Interviewer: The target is the iron-sulfur cluster assembly protein CyaY from Burkholderiaceae, and the binder is a nanobody.
Target sequence: MTETEFLQQVKVLFDAIGEHIEAKEADLDVLAHGAVLEIENDDGQKVIVNQQASMNEVWLASREGGYHFKFADGTWVNTRDGADFWVYLERALALLTA
Starting nanobody: QVQLQESGGGLVAAGGSLRLSCAASGNISDLVLMGWYRQAPGKERELVASIWNDDYTYYADSVKGRFTISRDNAKNTVYLAMASLKPEDTAVYYCAAAGLESLTGEISDPRSWAYWGQGTQVTVSS

Modelled complex:
């Protein structure tokens, strides 16, 4: 995967995350800038989605931990267990809406 | 405020081993990532290894298979076990840490890390 292909897939992912959060109509704010997408609730708690272009990875971080994803076969999958990025994102978002 | 204290540096012959320690104190509950950078004379700091609070690890290609990062949560301490040391590993080694809110760029960029130790010298003689 070239760096250009990686960055394009990250853009697709970040746009999809923003649309997903907006569609939920949850009380969550999304701020994207550069390599980082921040998702924040009214209490200031955050979930961070961060691209790591030097490793061709996307990282998801929350107060419970960090998770790392690579793009394979049209989807973002966890580098340790192969699970879908969106499963991990929903678990992290639940920390913000609970 | 987070304080980081490195120890374990020194002089070692090529092929030898050292273990660095970094003890964290202060408001450490918000830390999600700790790691080691090194800086050789006249060079920029470079990321050597990192460990997340869920024990996910990263290593620079130049140290893979020779260095191991680990942590002891009871002591709030991160270790870098360095084996098969080469003269090219000679540098000041810095412990660094980041909270969730300070992760604003790539971890290979030193500006992405909020807290730094003072550094410990590792010298590998030929």
């Amino acid at each position: 995967m070239t760096e250009t292909e990686f960055l394009q897939q990250v853009k697709v992912l970040f746009d999809a995350i923003g649309e997903h959060i907006e569609a939920k109509e949850a009380d969550l704010d999304v701020l994207a800038h550069g390599a980082v997408l921040e998702i924040e609730n009214d209490d200031g708690q955050k979930v961070i989605v961060n691209q790591q272009a030097s490793m061709n990875e996307v990282w998801l971080a929350s107060r419970e931990g960090g998770y790392h994803f690579k793009f394979a076969d049209g989807t973002w999958v966890n580098t340790r267990d192969g699970a879908d990025f969106w499963v991990y994102l929903e678990r992290a978002l639940a920390l913000l809406t609970a | 405020q987070v304080q980081l204290q490195e120890s374990g540096g020194g002089l070692v012959a090529a092929g030898g081993s050292l273990r660095l320690s970094c003890a964290a104190s202060g408001n450490i509950s918000d830390l999600v990532l700790m790691g080691w950078y090194r800086q050789a004379p006249g060079k920029e700091r470079e990321l050597v290894a990192s460990i997340w609070n869920d024990d996910y690890t990263y290593y620079a290609d130049s140290v893979k298979g020779r260095f191991t990062i680990s942590r002891d949560n009871a002591k709030n301490t991160v270790y870098l076990a360095m084996a098969s040391l080469k003269p090219e590993d000679t540098a000041v080694y810095y412990c660094a840490a980041a909270g969730l809110e300070s992760l604003t760029g790539e971890i290979s960029d030193p500006r992405s890390w909020a807290y730094w130790g003072q550094g410990t010298q590792v010298t590998v003689s030929s």
All structures and outcomes here are computed, resting on a model's own judgement of the interface, and none has been measured in a laboratory. Round one is p.Asn53Gln/p.Leu100Lys. What happens?

Designer: The pair is predicted to bind worse, so the starting design remains the baseline. Residues are numbered straight along each chain, not by an antibody scheme. Binder Leu100, in CDR3, begins against target Ile48, Ala61 and Ser62, while Asn53, in CDR2, only grazes Gly65 and Gly66. The model gives no placement of the variant that can be trusted, so its new contacts are unknown. A plausible reason is that lysine brings a positive charge to a largely apolar patch, though the round can't separate the two substitutions.

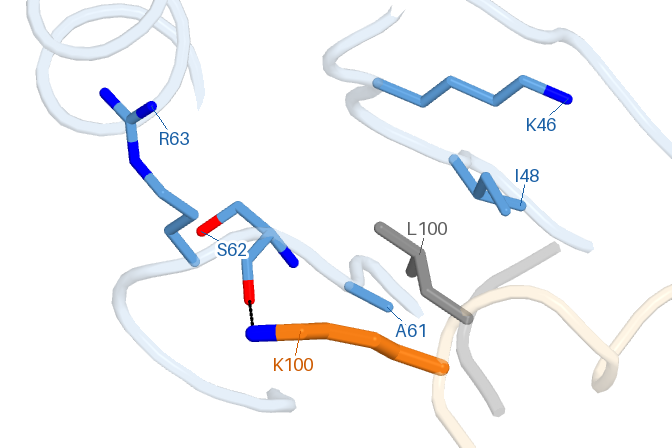
Close-up of p.Leu100Lys, with the old side chain in gray, the new one in orange and target residues Lys46, Ile48, Ala61, Ser62 and Arg63 in blue. These views use one predicted model apiece and draw its polar contacts as dashes; some don't hold up in repeat predictions, and the text doesn't count them.

Interviewer: Round two stays in CDR3 with p.Gly105Ser/p.Glu106Asp. How does it do?

Designer: It is expected to be a weaker binder, and the baseline stands. Before the change, the backbone of binder Gly105 hydrogen-bonds to target Asn50 and Gln52. The Glu106 side chain hydrogen-bonds to Ser54 and to the backbone of Ala53, and also rests on Gln52. Again the variant has no reliable modelled position. Aspartate keeps the negative charge but is shorter, so it may not reach the same partners; the serine could equally be at fault.

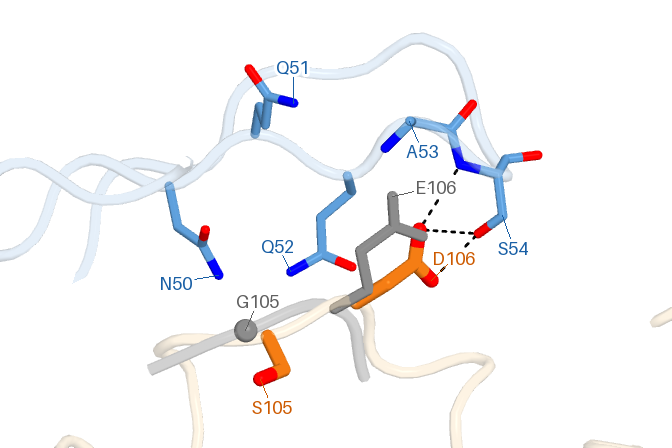
Close-up of p.Gly105Ser/p.Glu106Asp beside target residues Asn50, Gln51, Gln52, Ala53 and Ser54.

Interviewer: Round three makes three substitutions in the same loop: p.Leu100Glu/p.Glu101Asp/p.Glu106Tyr. What is the verdict?

Designer: A predicted loss, and the baseline is unchanged. Leu100 and Glu106 have the contacts already described, whereas Glu101 has no lasting contact with the target. With no dependable pose for the variant, the explanation stays tentative: glutamate puts a charge where leucine meets apolar surface, and tyrosine removes the charge at 106. Nothing here shows which substitution matters most.

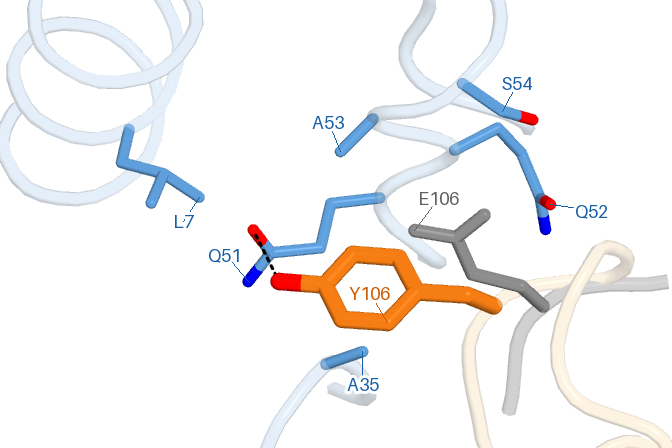
Close-up of p.Glu106Tyr with target residues Leu7, Ala35, Gln51, Gln52, Ala53 and Ser54.

Interviewer: Round four is a single substitution in CDR2, p.Asp55Gln. Does it help or hurt?

Designer: It hurts, according to the prediction: the variant is expected to be a weaker binder and is not kept. Binder Asp55 makes only slight contact with target Arg80. Glutamine is neutral, so a mild attraction between opposite charges may be lost. That is only a guess, because the model doesn't settle on a position for the variant.

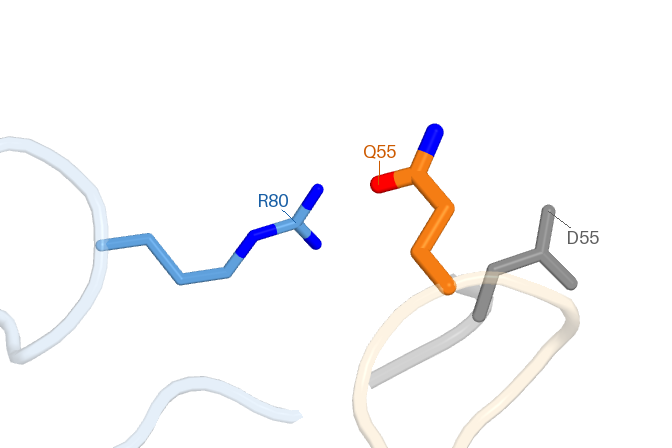
Close-up of p.Asp55Gln near target Arg80, with the variant laid onto the earlier design's pose.

Interviewer: Round five returns to CDR3 with p.Leu100Trp alone. Where does that land?

Designer: It is predicted to be neutral, about level with the baseline, which stays as it was. Tryptophan holds on to target Ala61 and Ser62, gives up Ile48, and picks up Lys46 and Arg63. The larger aromatic ring seems to be accommodated, and the exchange of neighbours may simply balance out.

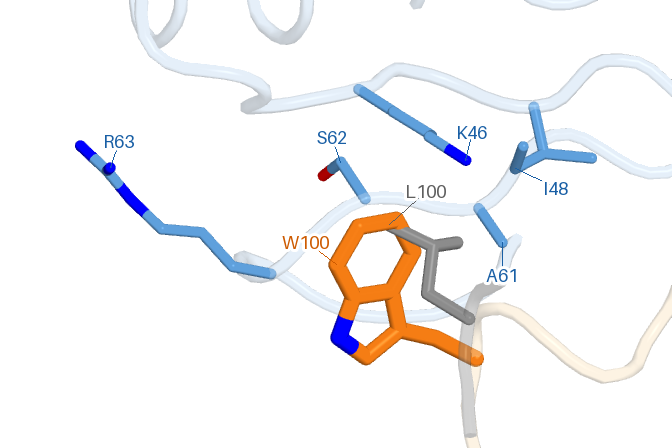
Close-up of p.Leu100Trp with target residues Lys46, Ile48, Ala61, Ser62 and Arg63.

Interviewer: Round six combines CDR2 and CDR3 in p.Asp54Met/p.Ile107Val. What does the model say?

Designer: Little change: the pair is predicted to be neutral and is not carried forward. Binder Asp54 has only light contact with target Gly66, Tyr67 and Arg80, and methionine keeps just the touch on Arg80. Val107 retains the backbone hydrogen bond to Gln52 and the contact with Trp59, but trades Met55 for Gln52. Elsewhere, Tyr56 loses its hydrogen bond to Glu57 and moves against Tyr67, while Asp55 and Ser108 gain hydrogen bonds to Arg80 and Ser54. These gains and losses may offset one another.

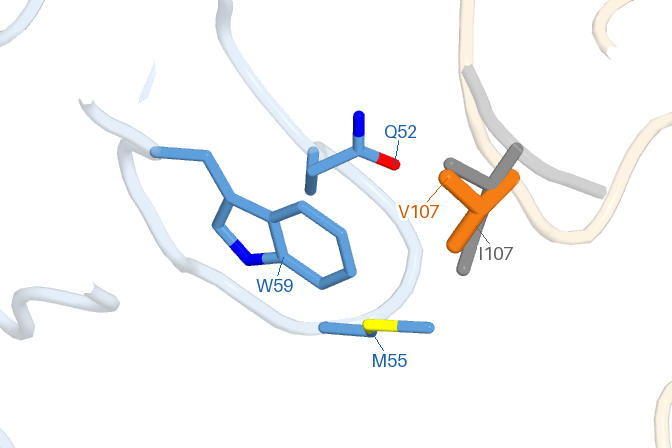
Close-up of p.Ile107Val with target residues Gln52, Met55 and Trp59.

Interviewer: Round seven brings back tryptophan at 100 and adds a CDR1 substitution: p.Val32Tyr/p.Leu100Trp. Is the pair any different?

Designer: Yes, it is predicted to bind better, and it becomes the new baseline. Val32 merely brushes target Ser62. Tyr32 lies against Ala61 and Gly65 and hydrogen-bonds to the backbone of Gly65. Trp100 sits on Ala61, Ser62 and Arg63, and Glu106 gains a hydrogen bond to Gln51, though Ile107 lets go of Met55. Since p.Leu100Trp alone is about neutral, tyrosine probably supplies much of the gain, by offering both a ring and a polar group. The two could also depend on each other.

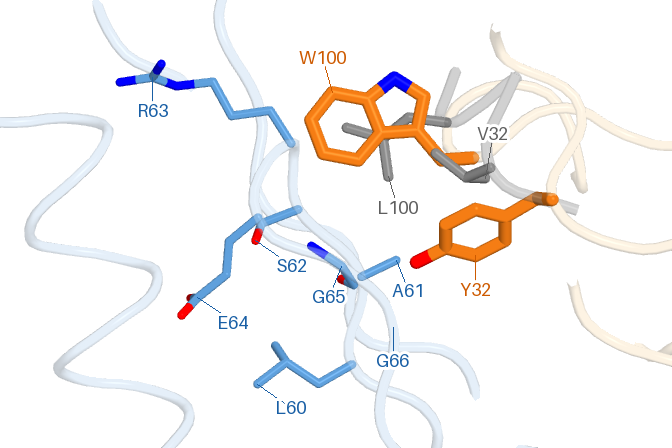
Close-up of p.Val32Tyr/p.Leu100Trp with target residues Leu60, Ala61, Ser62, Arg63, Glu64, Gly65 and Gly66.

Interviewer: From that baseline, round eight makes three CDR3 substitutions, p.Gly99Thr/p.Thr104Leu/p.Ser108Thr. How do they fare?

Designer: Together they give a predicted gain and are carried forward. The contacts don't explain it. Position 99 has no steady partner on the target before or after, position 104 still only skims Val36, and position 108 still only skims Ser54. No single substitution can claim the credit.

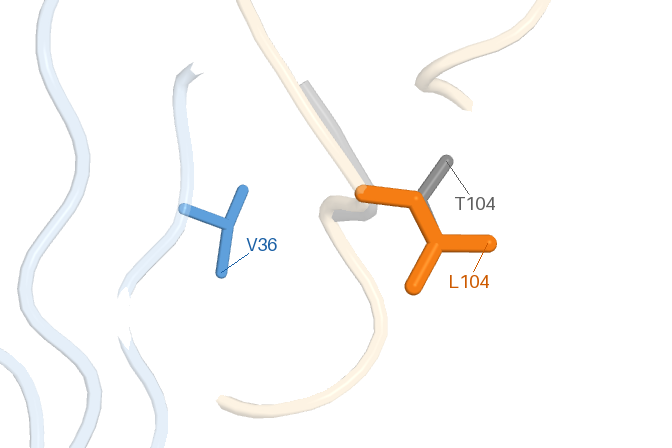
Close-up of p.Thr104Leu beside target Val36.

Interviewer: Round nine is p.Trp52Thr, a much smaller residue in CDR2. What follows?

Designer: A large predicted gain, and another new baseline. On the face of it, the substitution gives up a lot: Trp52 lies over target Trp59, Gly66 and His68 and hydrogen-bonds to His68, whereas Thr52 only brushes His68. Yet binder Tyr32 now reaches Trp59, and Tyr56 gains both packing and a hydrogen bond with Thr79. One inference is that a smaller side chain leaves room for these neighbours to settle better. As the only substitution in the round, it is what the prediction rewards.

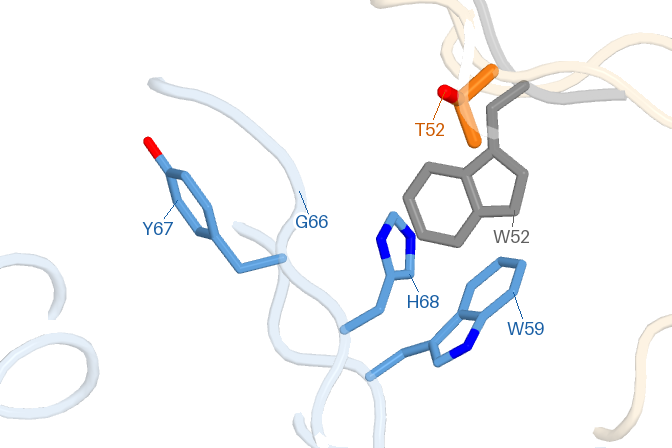
Close-up of p.Trp52Thr with target residues Trp59, Gly66, Tyr67 and His68.

Interviewer: Round ten tests p.Gly105Thr by itself in CDR3. What is the effect?

Designer: It is predicted to be deleterious, so glycine stays in the baseline. The backbone hydrogen bond from position 105 to target Gln52 disappears, leaving threonine in glancing contact with Val36, Asn50 and Gln52. Neighbours suffer too: Trp100 loses Ser62 and Arg63, and Leu104 loses Ile48. The added side chain may be too bulky for this part of the loop.

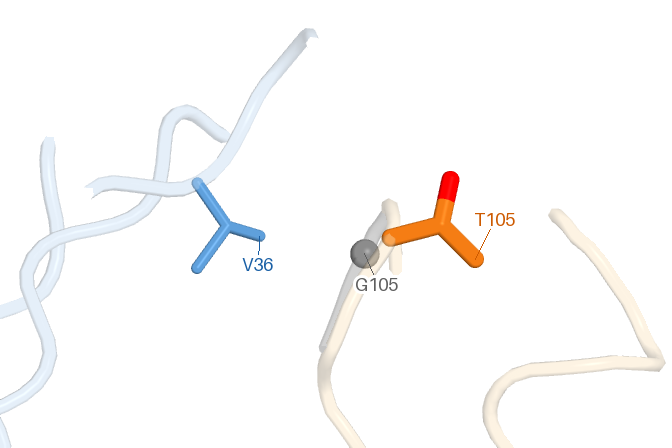
Close-up of p.Gly105Thr beside target Val36.

Interviewer: Round eleven touches all three loops with p.Leu33Val/p.Asp54Glu/p.Leu104Tyr. Does the baseline move?

Designer: No, the triple variant is expected to be a weaker binder. In the baseline, Leu33 rests on target Trp59, Leu104 covers Val36, Glu38 and Ile48, and Asp54 forms a salt bridge with Arg80 as well as a backbone hydrogen bond to it. Val33 has no steady contact, Tyr104 shifts to His33 and Val36, and Glu54 keeps only the backbone bond. Tyr56 also loses its contacts with Glu57 and its hydrogen bond to Thr79. Losing the paired charges at Arg80 may contribute, but the three substitutions can't be told apart.

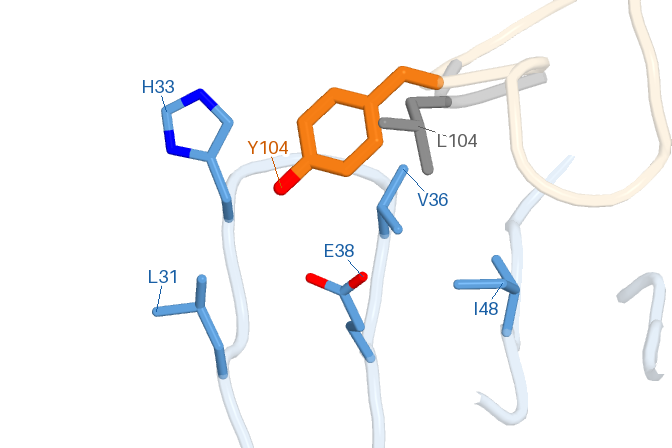
Close-up of p.Leu104Tyr with target residues Leu31, His33, Val36, Glu38 and Ile48.

Interviewer: Round twelve replaces three CDR3 contact residues at once: p.Trp100Met/p.Glu106Ser/p.Ile107Tyr. What is the result?

Designer: A large predicted loss, with the baseline kept. Trp100 had spread over target Lys46, Ile48, Ala61, Ser62 and Arg63. Glu106 hydrogen-bonded to Gln51 and the backbone of Ala53, and Ile107 combined a backbone hydrogen bond to Gln52 with packing on Gln52 and Trp59. The variant can't be placed with any assurance. Removing a broad aromatic ring and a negative charge together plausibly weakens the loop's hold, but the blame can't be divided.

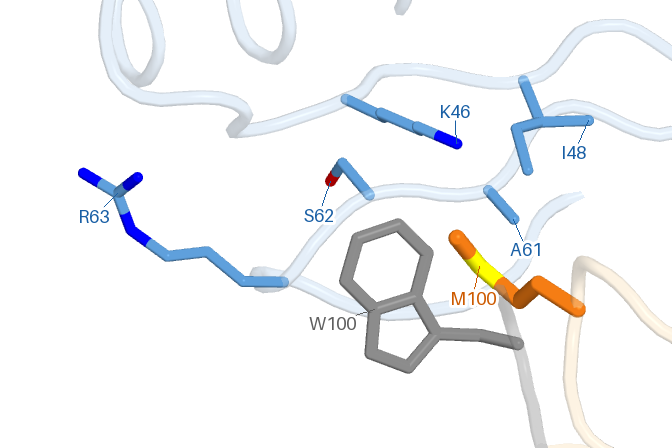
Close-up of p.Trp100Met with target residues Lys46, Ile48, Ala61, Ser62 and Arg63.

Interviewer: Round thirteen puts phenylalanine at two CDR3 positions, p.Trp100Phe/p.Leu103Phe. Is that a fair exchange?

Designer: Not by the prediction, which has the pair binding worse; the baseline holds. Phe100 still covers target Ala61, Ser62 and Arg63 but no longer meets Lys46 or Ile48, perhaps because its ring is smaller. Phe103 stays on Trp59, but the backbone hydrogen bond from 103 to Asn50 is gone. Tyr56 gains contact with Trp59, evidently without making up the difference.

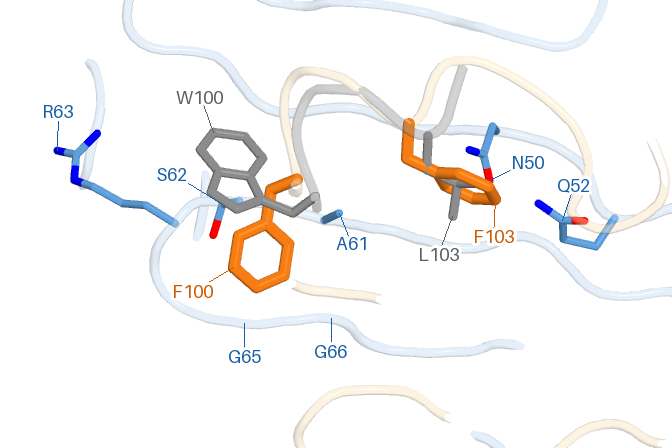
Close-up of p.Trp100Phe/p.Leu103Phe with target residues Asn50, Gln52, Ala61, Ser62, Arg63, Gly65 and Gly66.

Interviewer: Round fourteen is p.Glu101Tyr/p.Leu103Val/p.Ile107Leu, again in CDR3. How does it compare?

Designer: It is predicted to be deleterious and is dropped. Leu107 keeps all of isoleucine's listed contacts, with Gln52 and Trp59. Val103 keeps the backbone hydrogen bond to Asn50 but no longer rests on Trp59, as might be expected of a shorter side chain. Position 101 goes from light contact with Lys46 and Ile48 to Ile48 alone, and Leu104 loses Ile48. The cause remains shared among the three.

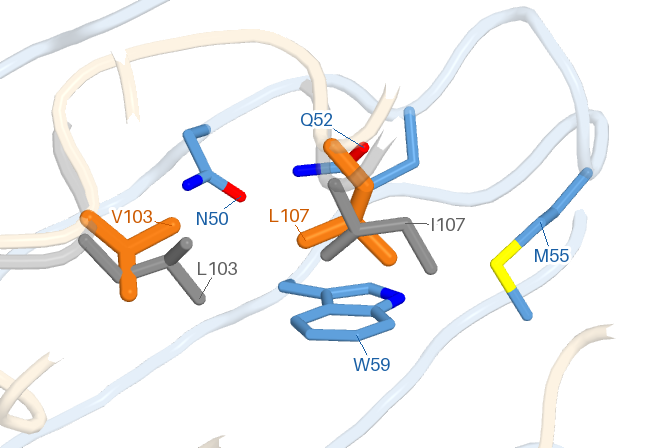
Close-up of p.Leu103Val/p.Ile107Leu with target residues Asn50, Gln52, Met55 and Trp59.

Interviewer: Round fifteen is p.Asp54Leu/p.Gly105Asp, one substitution in CDR2 and one in CDR3. What does that do?

Designer: It brings a large predicted loss, and the baseline is untouched. Leu54 keeps the backbone hydrogen bond to target Arg80 but, having no charge, can't form the salt bridge. Asp105 retains the backbone bond to Gln52 and adds one to Asn50, so the listed contacts don't show why aspartate would harm. Tyr56 again loses Glu57 and its hydrogen bond to Thr79. Either substitution could be responsible.

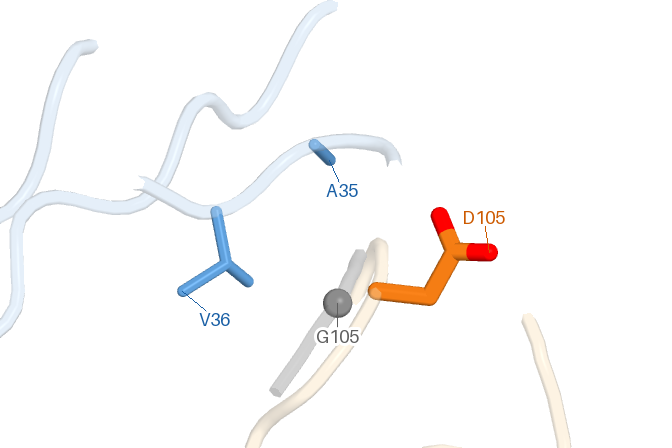
Close-up of p.Gly105Asp with target residues Ala35 and Val36.

Interviewer: Round sixteen pairs CDR1 and CDR2 in p.Tyr32Trp/p.Asp55Gln. What does the model make of it?

Designer: It is predicted to bind better and replaces the baseline. Trp32 stays on target Trp59 and Gly66 but gives up tyrosine's hydrogen bond to His68. Gln55, like aspartate, just touches Arg80. Leu103 and Leu104 also lose contacts, with Asn50 and Ile48, so the contact list doesn't account for the gain. Tryptophan's larger aromatic surface may help. Glutamine at 55 is predicted to be harmful alone in the starting design, so its effect may depend on its surroundings.

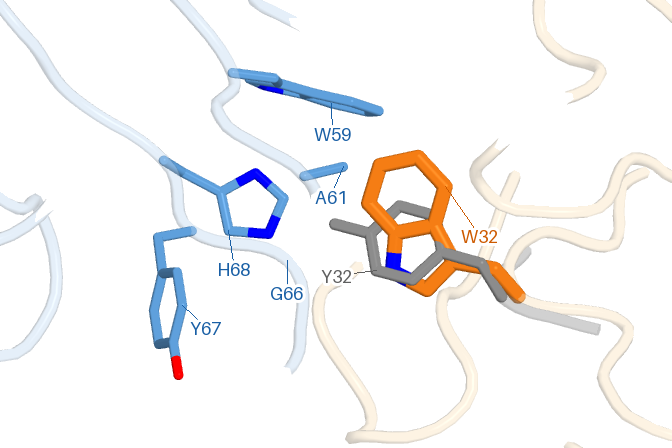
Close-up of p.Tyr32Trp with target residues Trp59, Ala61, Gly66, Tyr67 and His68.

Interviewer: Which design finishes best, and how far has it come?

Designer: The round sixteen design is the overall best, with a large predicted gain over the start. It carries p.Val32Trp/p.Trp52Thr/p.Asp55Gln/p.Gly99Thr/p.Leu100Trp/p.Thr104Leu/p.Ser108Thr.
Final nanobody: QVQLQESGGGLVAAGGSLRLSCAASGNISDLWLMGWYRQAPGKERELVASITNDQYTYYADSVKGRFTISRDNAKNTVYLAMASLKPEDTAVYYCAAATWESLLGEITDPRSWAYWGQGTQVTVSS

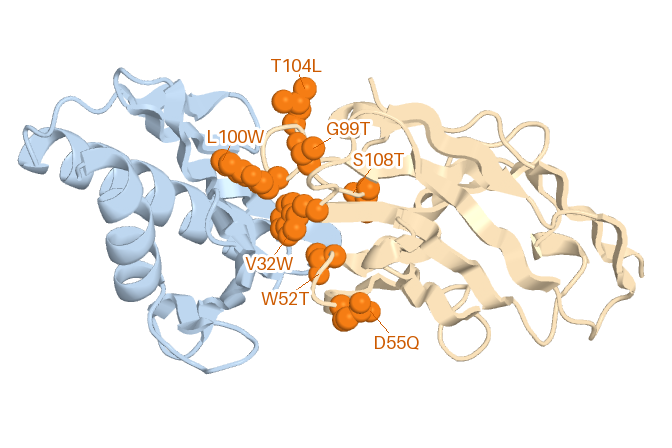
The whole final complex, with the target in pale blue, the binder in pale orange and the side chains that differ from the start as orange spheres.

Interviewer: So what does this target want from a binder?

Designer: The predictions favor a broad aromatic residue at 32, facing target Trp59 and Gly66, and tryptophan at 100, across Lys46 to Arg63. Lysine, glutamate, methionine and phenylalanine at 100 all appear in losing combinations. At 52, small threonine is clearly preferred to tryptophan, a reminder that more contact isn't always better.

Glycine suits 105: threonine alone is predicted to hurt, and serine and aspartate appear only in losing pairs. Glutamate looks right at 106, near Gln51 and Ala53, since every combination replacing it loses. Aspartate at 54 is worth keeping once it pairs with Arg80, although methionine there is part of a neutral pair in the starting design.

Leucine at 103 and isoleucine at 107 seem sound apolar choices beside Trp59, with the evidence again coming from combinations. Tyr56 and Tyr58 make contacts but are never varied, so their importance is untested. Above all, the predictions advise against charge on the apolar patch at 100, added bulk at 105 and loss of the negative charge at 106.